The target is a nuclear transport factor 2 family protein from Micrococcaceae.

Target sequence: MSSPAALTASRITKEHHTLTQTTSPDQAVIQELEDKRYAAVLNQDYDTFEDLCHADLVYGHTGGNRDSLETYLSKLRSGALRYHRIDHPVENIVLVGDAALVTGQMSADLTINGSNKTLNNSALAVWTKDAGEWKFVAYQPTPQGLSA

Starting binder: QLSEEELMKLFSPEEYKELGKRANEIIDAVKAGKASPEMAKEAYSNPVLMHVILTGSNFESPEERRAVLKFIEEEGKQ

This is the structural model for those sequences.
Amino acid sequence: MSSPAALTASRITKEHHTLTQTTSPDQAVIQELEDKRYAAVLNQDYDTFEDLCHADLVYGHTGGNRDSLETYLSKLRSGALRYHRIDHPVENIVLVGDAALVTGQMSADLTINGSNKTLNNSALAVWTKDAGEWKFVAYQPTPQGLSA
Amino acid sequence: QLSEEELMKLFSPEEYKELGKRANEIIDAVKAGKASPEMAKEAYSNPVLMHVILTGSNFESPEERRAVLKFIEEEGKQ
Repeated sequence: MSSPAALTASRITKEHHTLTQTTSPDQAVIQELEDKRYAAVLNQDYDTFEDLCHADLVYGHTGGNRDSLETYLSKLRSGALRYHRIDHPVENIVLVGDAALVTGQMSADLTINGSNKTLNNSALAVWTKDAGEWKFVAYQPTPQGLSA
Repeated sequence: QLSEEELMKLFSPEEYKELGKRANEIIDAVKAGKASPEMAKEAYSNPVLMHVILTGSNFESPEERRAVLKFIEEEGKQ
């Protein structure tokens, strides 16, 4: 039941909005690609991660700095950045021309340069269609406060 | 000034990991108010180490990053 709930009993005031939120074929592809990029990083399959990326990737960090693809890959391949757990629920996927804008949450346990950290961020990820293939082209997190 | 590609060719993944540990030590010392001028000079005079600091993944905010970089620049350019 990937989107049937969007088509069901909430029909009065929300039915039109619910229908516009159902998963399209391209949204399902983007969800699968999000799962794949995170799994690649988690499993240290950095060749797969690189293949999913656009060469012009801009990868943002909570400090406001942004990595090129080459810099981010160097952190991953060297072990300077190592993920141990990633939860990445998607809240929305918006298709705008050849771009897909993914908003959601990202929490992770990771090691950064020998120090263990936990991330709890909202996140924007952007995919762009390049030569008929979707490529991961931008990421920007925003830290979330403690729930307590 | 070397490009990022040229800088990345200067060291192995193992060397990058060690530079990342040193960068983290310097960043943490600055954040704690315990960094020496010698640490700042080390970072300021080493473009590869400075690149690793500039691209650090462990800053919690832009203000924190700017404060660390300001300290290194001001204390390091002696």

All structures and binding effects described here come from computation, not measurement.

## Variant 1

Problem: The starting binder, our first template, receives Pro13Ala, Thr55Lys and Pro62Leu. Pro13 rests on target Ser78, and Pro62 on target Gly63. Thr55 lies against target Thr71 and makes backbone hydrogen bonds to target Asn65 and Lys75. What happens to predicted binding?

Solution: It weakens, and no reliable complex emerges. Lys55 might repel target Lys75, or losing the prolines might loosen the helices, but the effects cannot be separated. The template stays.

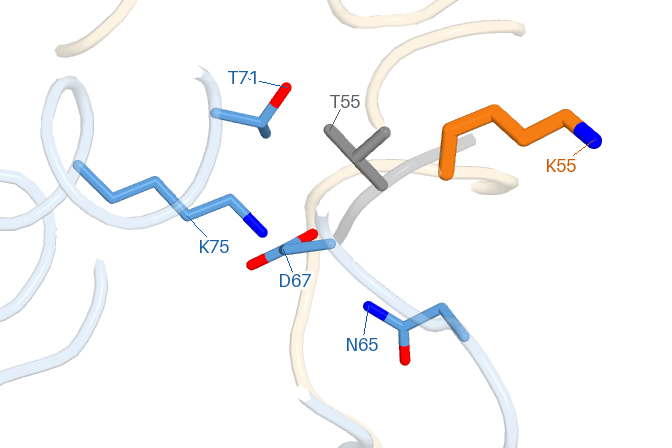
Thr55Lys near target Asn65, Asp67, Thr71 and Lys75, with the old side chain gray, the new one orange and target residues blue. The close-ups each come from a single predicted structure, whose polar contacts are dashed; the text goes by what most predictions agree on, which may be fewer bonds.

## Variant 2

Problem: Binder Lys21 grazes target Asn113, while Asn24 packs against it and hydrogen-bonds to target Ser115. The backbone of binder Phe59 bonds to target Thr62 and Gly63. How do Lys21Met, Asn24Thr and Phe59Arg fare together?

Solution: The calculation disfavors them, so they are dropped. The pose is uncertain, and no single change can be blamed.

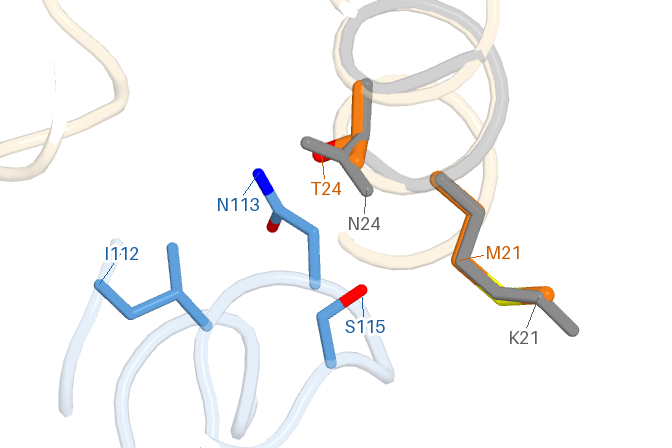
Asn24Thr and Lys21Met beside target Ile112, Asn113 and Ser115.

## Variant 3

Problem: Lys17, in the binder's second helix, just reaches target Ser78. What does reversing its charge with Lys17Glu do?

Solution: Computed binding is about the same, though the pose is unreliable. Charge may matter little here. The template stands.

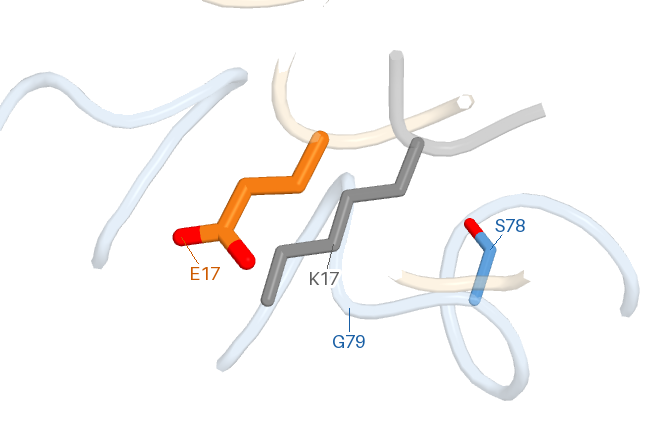
Lys17Glu near target Ser78 and Gly79.

## Variant 4

Problem: Lys17Leu makes the same residue, at the edge of target Ser78, nonpolar. What follows?

Solution: Computed binding goes up, and this becomes the template. Leu17 packs against target Ala80, although binder Asn24 loses its bond to Ser115. Leucine probably suits alanine's methyl group better than either charged residue does.

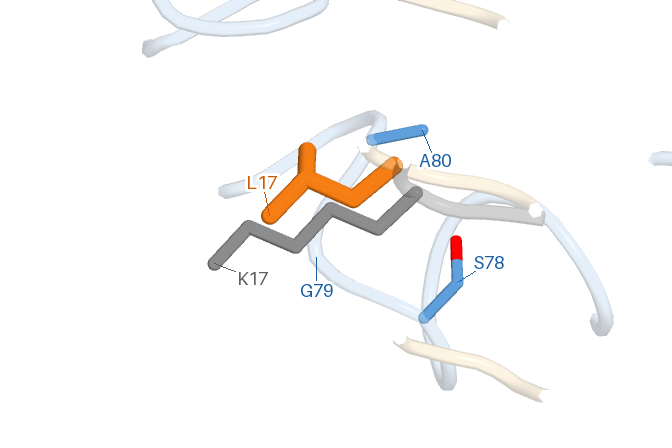
Lys17Leu with target Ser78, Gly79 and Ala80.

## Variant 5

Problem: Binder loop residue Phe59 holds target Thr62 and Gly63 through backbone hydrogen bonds. How does Phe59Leu affect the complex?

Solution: It is predicted to weaken binding, leaves no dependable pose and is discarded. Leucine has the same backbone groups, so the aromatic ring may help position the loop.

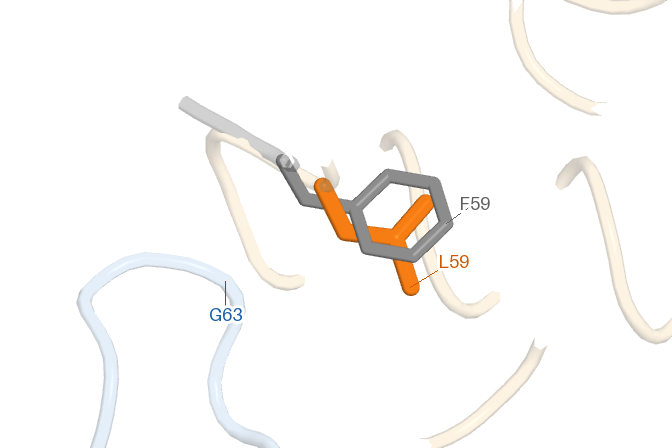
Phe59Leu beside target Gly63.

## Variant 6

Problem: Glu4, in the binder's first helix, hydrogen-bonds to target Ser68 and Thr71. Binder loop residue Ser61 brushes target Thr62 and Gly63. What comes of Glu4Tyr with Ser61Tyr?

Solution: Predicted binding hardly moves, and the template stays. Tyr4 lies on target Thr71 and Ser74, and Tyr61 on target Pro143, among other shifts. The added packing may only repay the loss of Glu4's bonds.

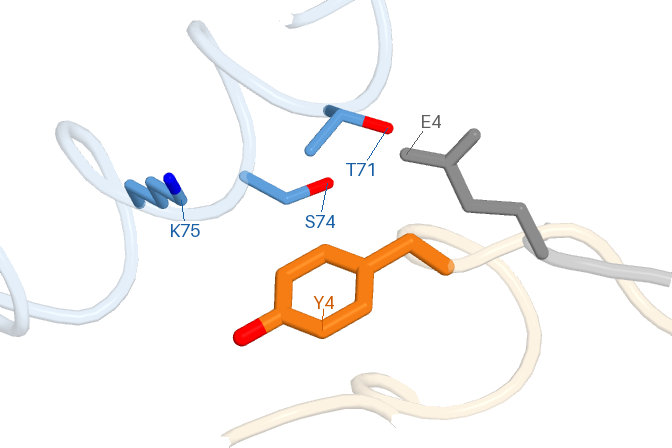
Glu4Tyr with target Thr71, Ser74 and Lys75.

## Variant 7

Problem: Binder Glu5 sits against target Glu70, acid beside acid. What is the effect of Glu5Trp?

Solution: The calculation is indifferent, so Glu5 remains. Tryptophan also packs on Glu70, a polar neighbor that probably offers a large ring little reward.

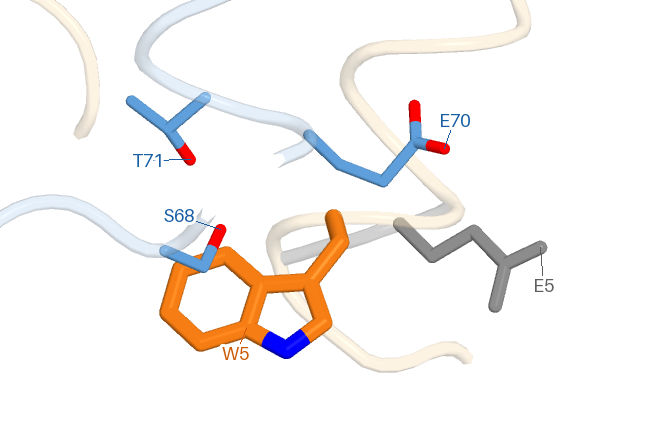
Glu5Trp near target Ser68, Glu70 and Thr71.

## Variant 8

Problem: Arg65, in the binder's fifth helix, lies against target Gly63 and Asn65. Which way does Arg65Asn move predicted binding?

Solution: Down, with no trustworthy pose, and arginine is retained. Asparagine may be too short to cover this patch.

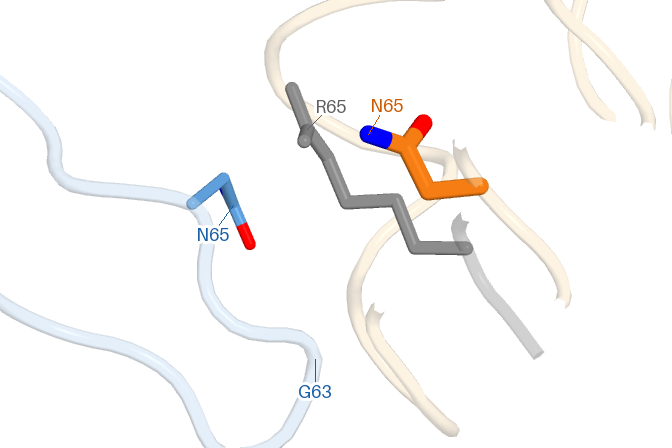
Binder Arg65Asn beside target Gly63 and Asn65.

## Variant 9

Problem: Binder Glu5 contacts target Glu70, and in this template Met8 contacts target Ser74. What do Glu5Lys and Met8Gln do together?

Solution: Computed binding stays level, and neither is kept. Lys5 makes a backbone hydrogen bond with Glu70 and Gln8 bonds to Ser74, while binder Glu4 loses its bond to target Ser68. Exposed polar contacts may gain little over contacts with water.

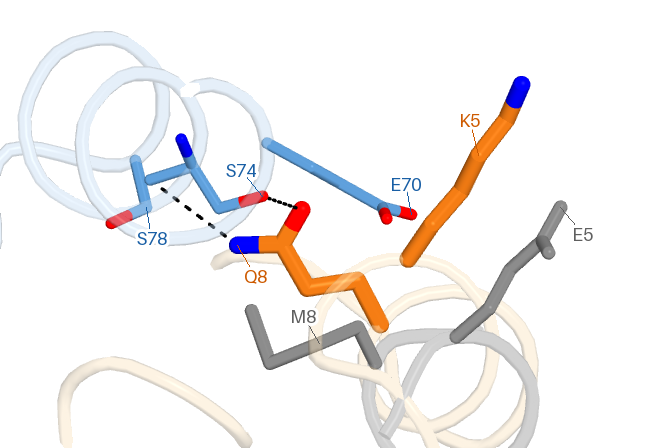
Met8Gln and Glu5Lys with target Glu70, Ser74 and Ser78.

## Variant 10

Problem: Leu54, in the binder's fourth helix, only skims target Asn65, as binder Ser61 does target Thr62 and Gly63. How does the calculation judge Leu54Met with Ser61Asn?

Solution: It favors the pair, which joins the template. Both residues still make only slight contact. Binder Asn24 regains its bond to target Ser115 but loses one to the Asn113 backbone, so the contacts offer no clear explanation.

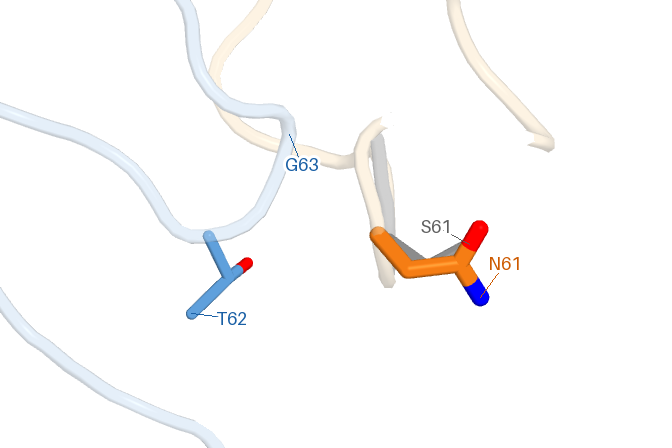
Ser61Asn near target Thr62 and Gly63.

## Variant 11

Problem: Gly20, in the binder's second helix, makes a backbone hydrogen bond with target Asn113. What happens with Gly20Arg?

Solution: Computed binding falls sharply, no credible pose remains, and the template stays. In this setting, a long positive side chain may crowd the interface or repel target Lys75.

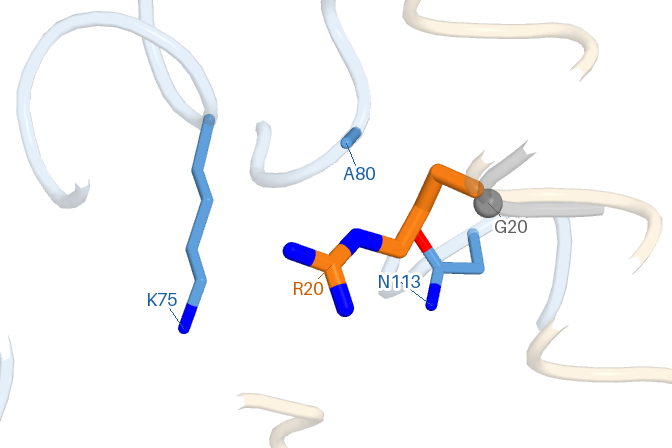
Gly20Arg near target Lys75, Ala80 and Asn113.

## Variant 12

Problem: Gly20Arg is now paired with Asn24Ser, one helical turn away. Both original residues touch target Asn113, and Asn24 also bonds to target Ser115. What is the result?

Solution: The pair is strongly disfavored by the calculation and set aside. The pose is again uncertain, and a smaller residue at 24 apparently does not accommodate the arginine.

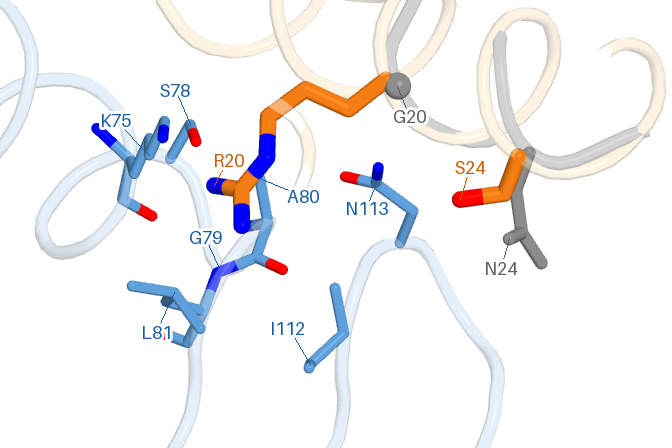
Asn24Ser and Gly20Arg with target residues including Lys75, Ala80, Ile112 and Asn113.

## Variant 13

Problem: Here Gly20Arg comes with Met8Ser and Gly56Asp. Binder Met8 now rests on target Glu70, while Gly20 and loop residue Gly56 make backbone bonds to target Asn113 and Asn65, respectively. How does this combination fare?

Solution: It is predicted to strengthen binding, and all three changes enter the template. Ser8 hydrogen-bonds to Glu70. Arg20 packs on target Ala80 and Asn113, despite lying near the like charge of target Lys75. Asp56 keeps the bond to Asn65 and adds one to Asn113.

The aspartate may offset the crowded positive charge, which would fit arginine's poor showing without it. No variant isolates that effect, however.

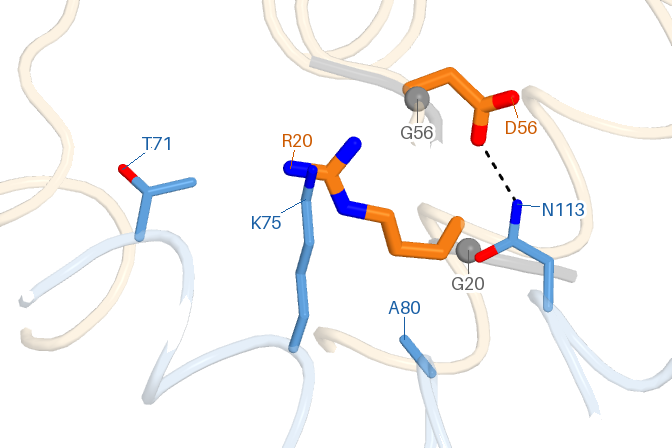
Gly20Arg and Gly56Asp with target Thr71, Lys75, Ala80 and Asn113.

## Variant 14

Problem: Binder loop residue Asn58 packs against target Ile112 and hydrogen-bonds to target Lys117. What does removing its side chain with Asn58Gly do?

Solution: Computed binding rises, and the template takes the change. Gly58 hardly reaches Ile112 and loses the Lys117 bond, so contacts do not explain the gain. Glycine may let the loop bend with less strain.

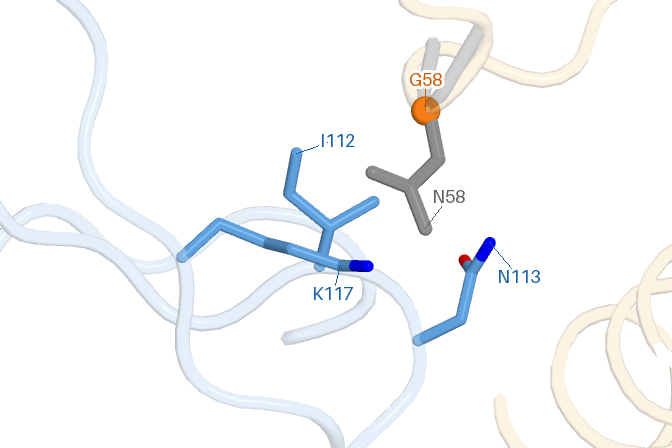
Asn58Gly near target Ile112, Asn113 and Lys117.

## Variant 15

Problem: Binder Asn24 still touches target Asn113 but no longer bonds to Ser115. How does Asn24Ser perform alone on this template?

Solution: It is favored by the calculation and carried forward. Ser24 keeps the Asn113 contact, and nothing new explains the gain. A smaller side chain may fit better now that Arg20 and Asp56 also meet Asn113.

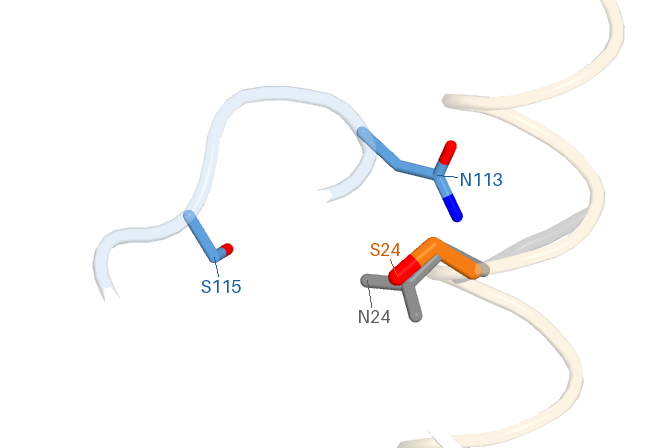
Asn24Ser beside target Asn113 and Ser115.

## Variant 16

Problem: Binder Glu5 now makes a backbone hydrogen bond with target Glu70. What does the opposite charge, Glu5Arg, bring?

Solution: Predicted binding is essentially unchanged, and the template stands. Arg5 keeps the bond and packs on Glu70, while binder Glu4 loses a bond to target Ser74. As with tryptophan and lysine, the side chain here seems to matter little.

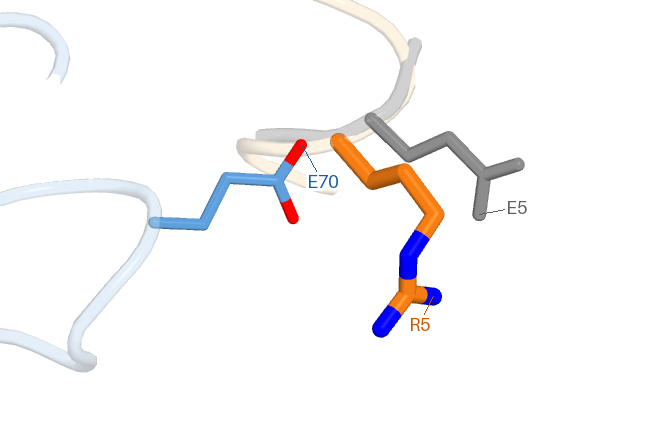
Glu5Arg beside target Glu70.

## What the predictions favor

The best design is variant 15, carrying Met8Ser, Lys17Leu, Gly20Arg, Asn24Ser, Leu54Met, Gly56Asp, Asn58Gly and Ser61Asn. Its complex is confidently modelled, and its computed binding is far better than the starting binder's.

Final binder: QLSEEELSKLFSPEEYLELRKRASEIIDAVKAGKASPEMAKEAYSNPVLMHVIMTDSGFENPEERRAVLKFIEEEGKQ

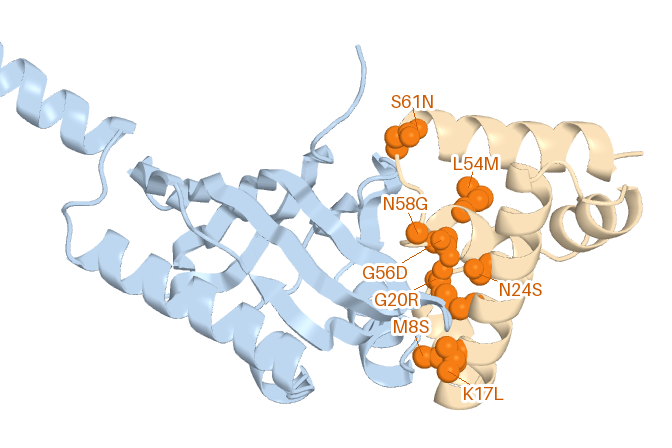
The final complex, with the target pale blue, the binder pale orange and side chains that differ from the start as orange spheres.

In the models, the binder's loop region carries a hydrogen-bond network: Thr55 and Ser57 to target Lys75, Asp56 to target Asn65 and Asn113, and Phe59 to target Thr62 and Gly63. Binder Pro62 and Arg65 cover target Gly63 and Asn65. Binder Pro13 and Tyr16 rest on the target helix around Ser78, which Glu4 also grips at Thr71 and Ser74.

The predictions favor nonpolar leucine at binder position 17, facing target Ala80, along with an aromatic ring at 59 and a long arginine at 65. In the later templates they prefer glycine at 58 and a small serine at 24. Met54 and Asn61 are supported only as a pair, and Arg20 only alongside Asp56 and Ser8.

They argue against Arg20 without those partners, leucine at 59, asparagine at 65, and replacing Pro13, Thr55 and Pro62 together. Extra bulk or reversed charge at position 5 brings no predicted gain.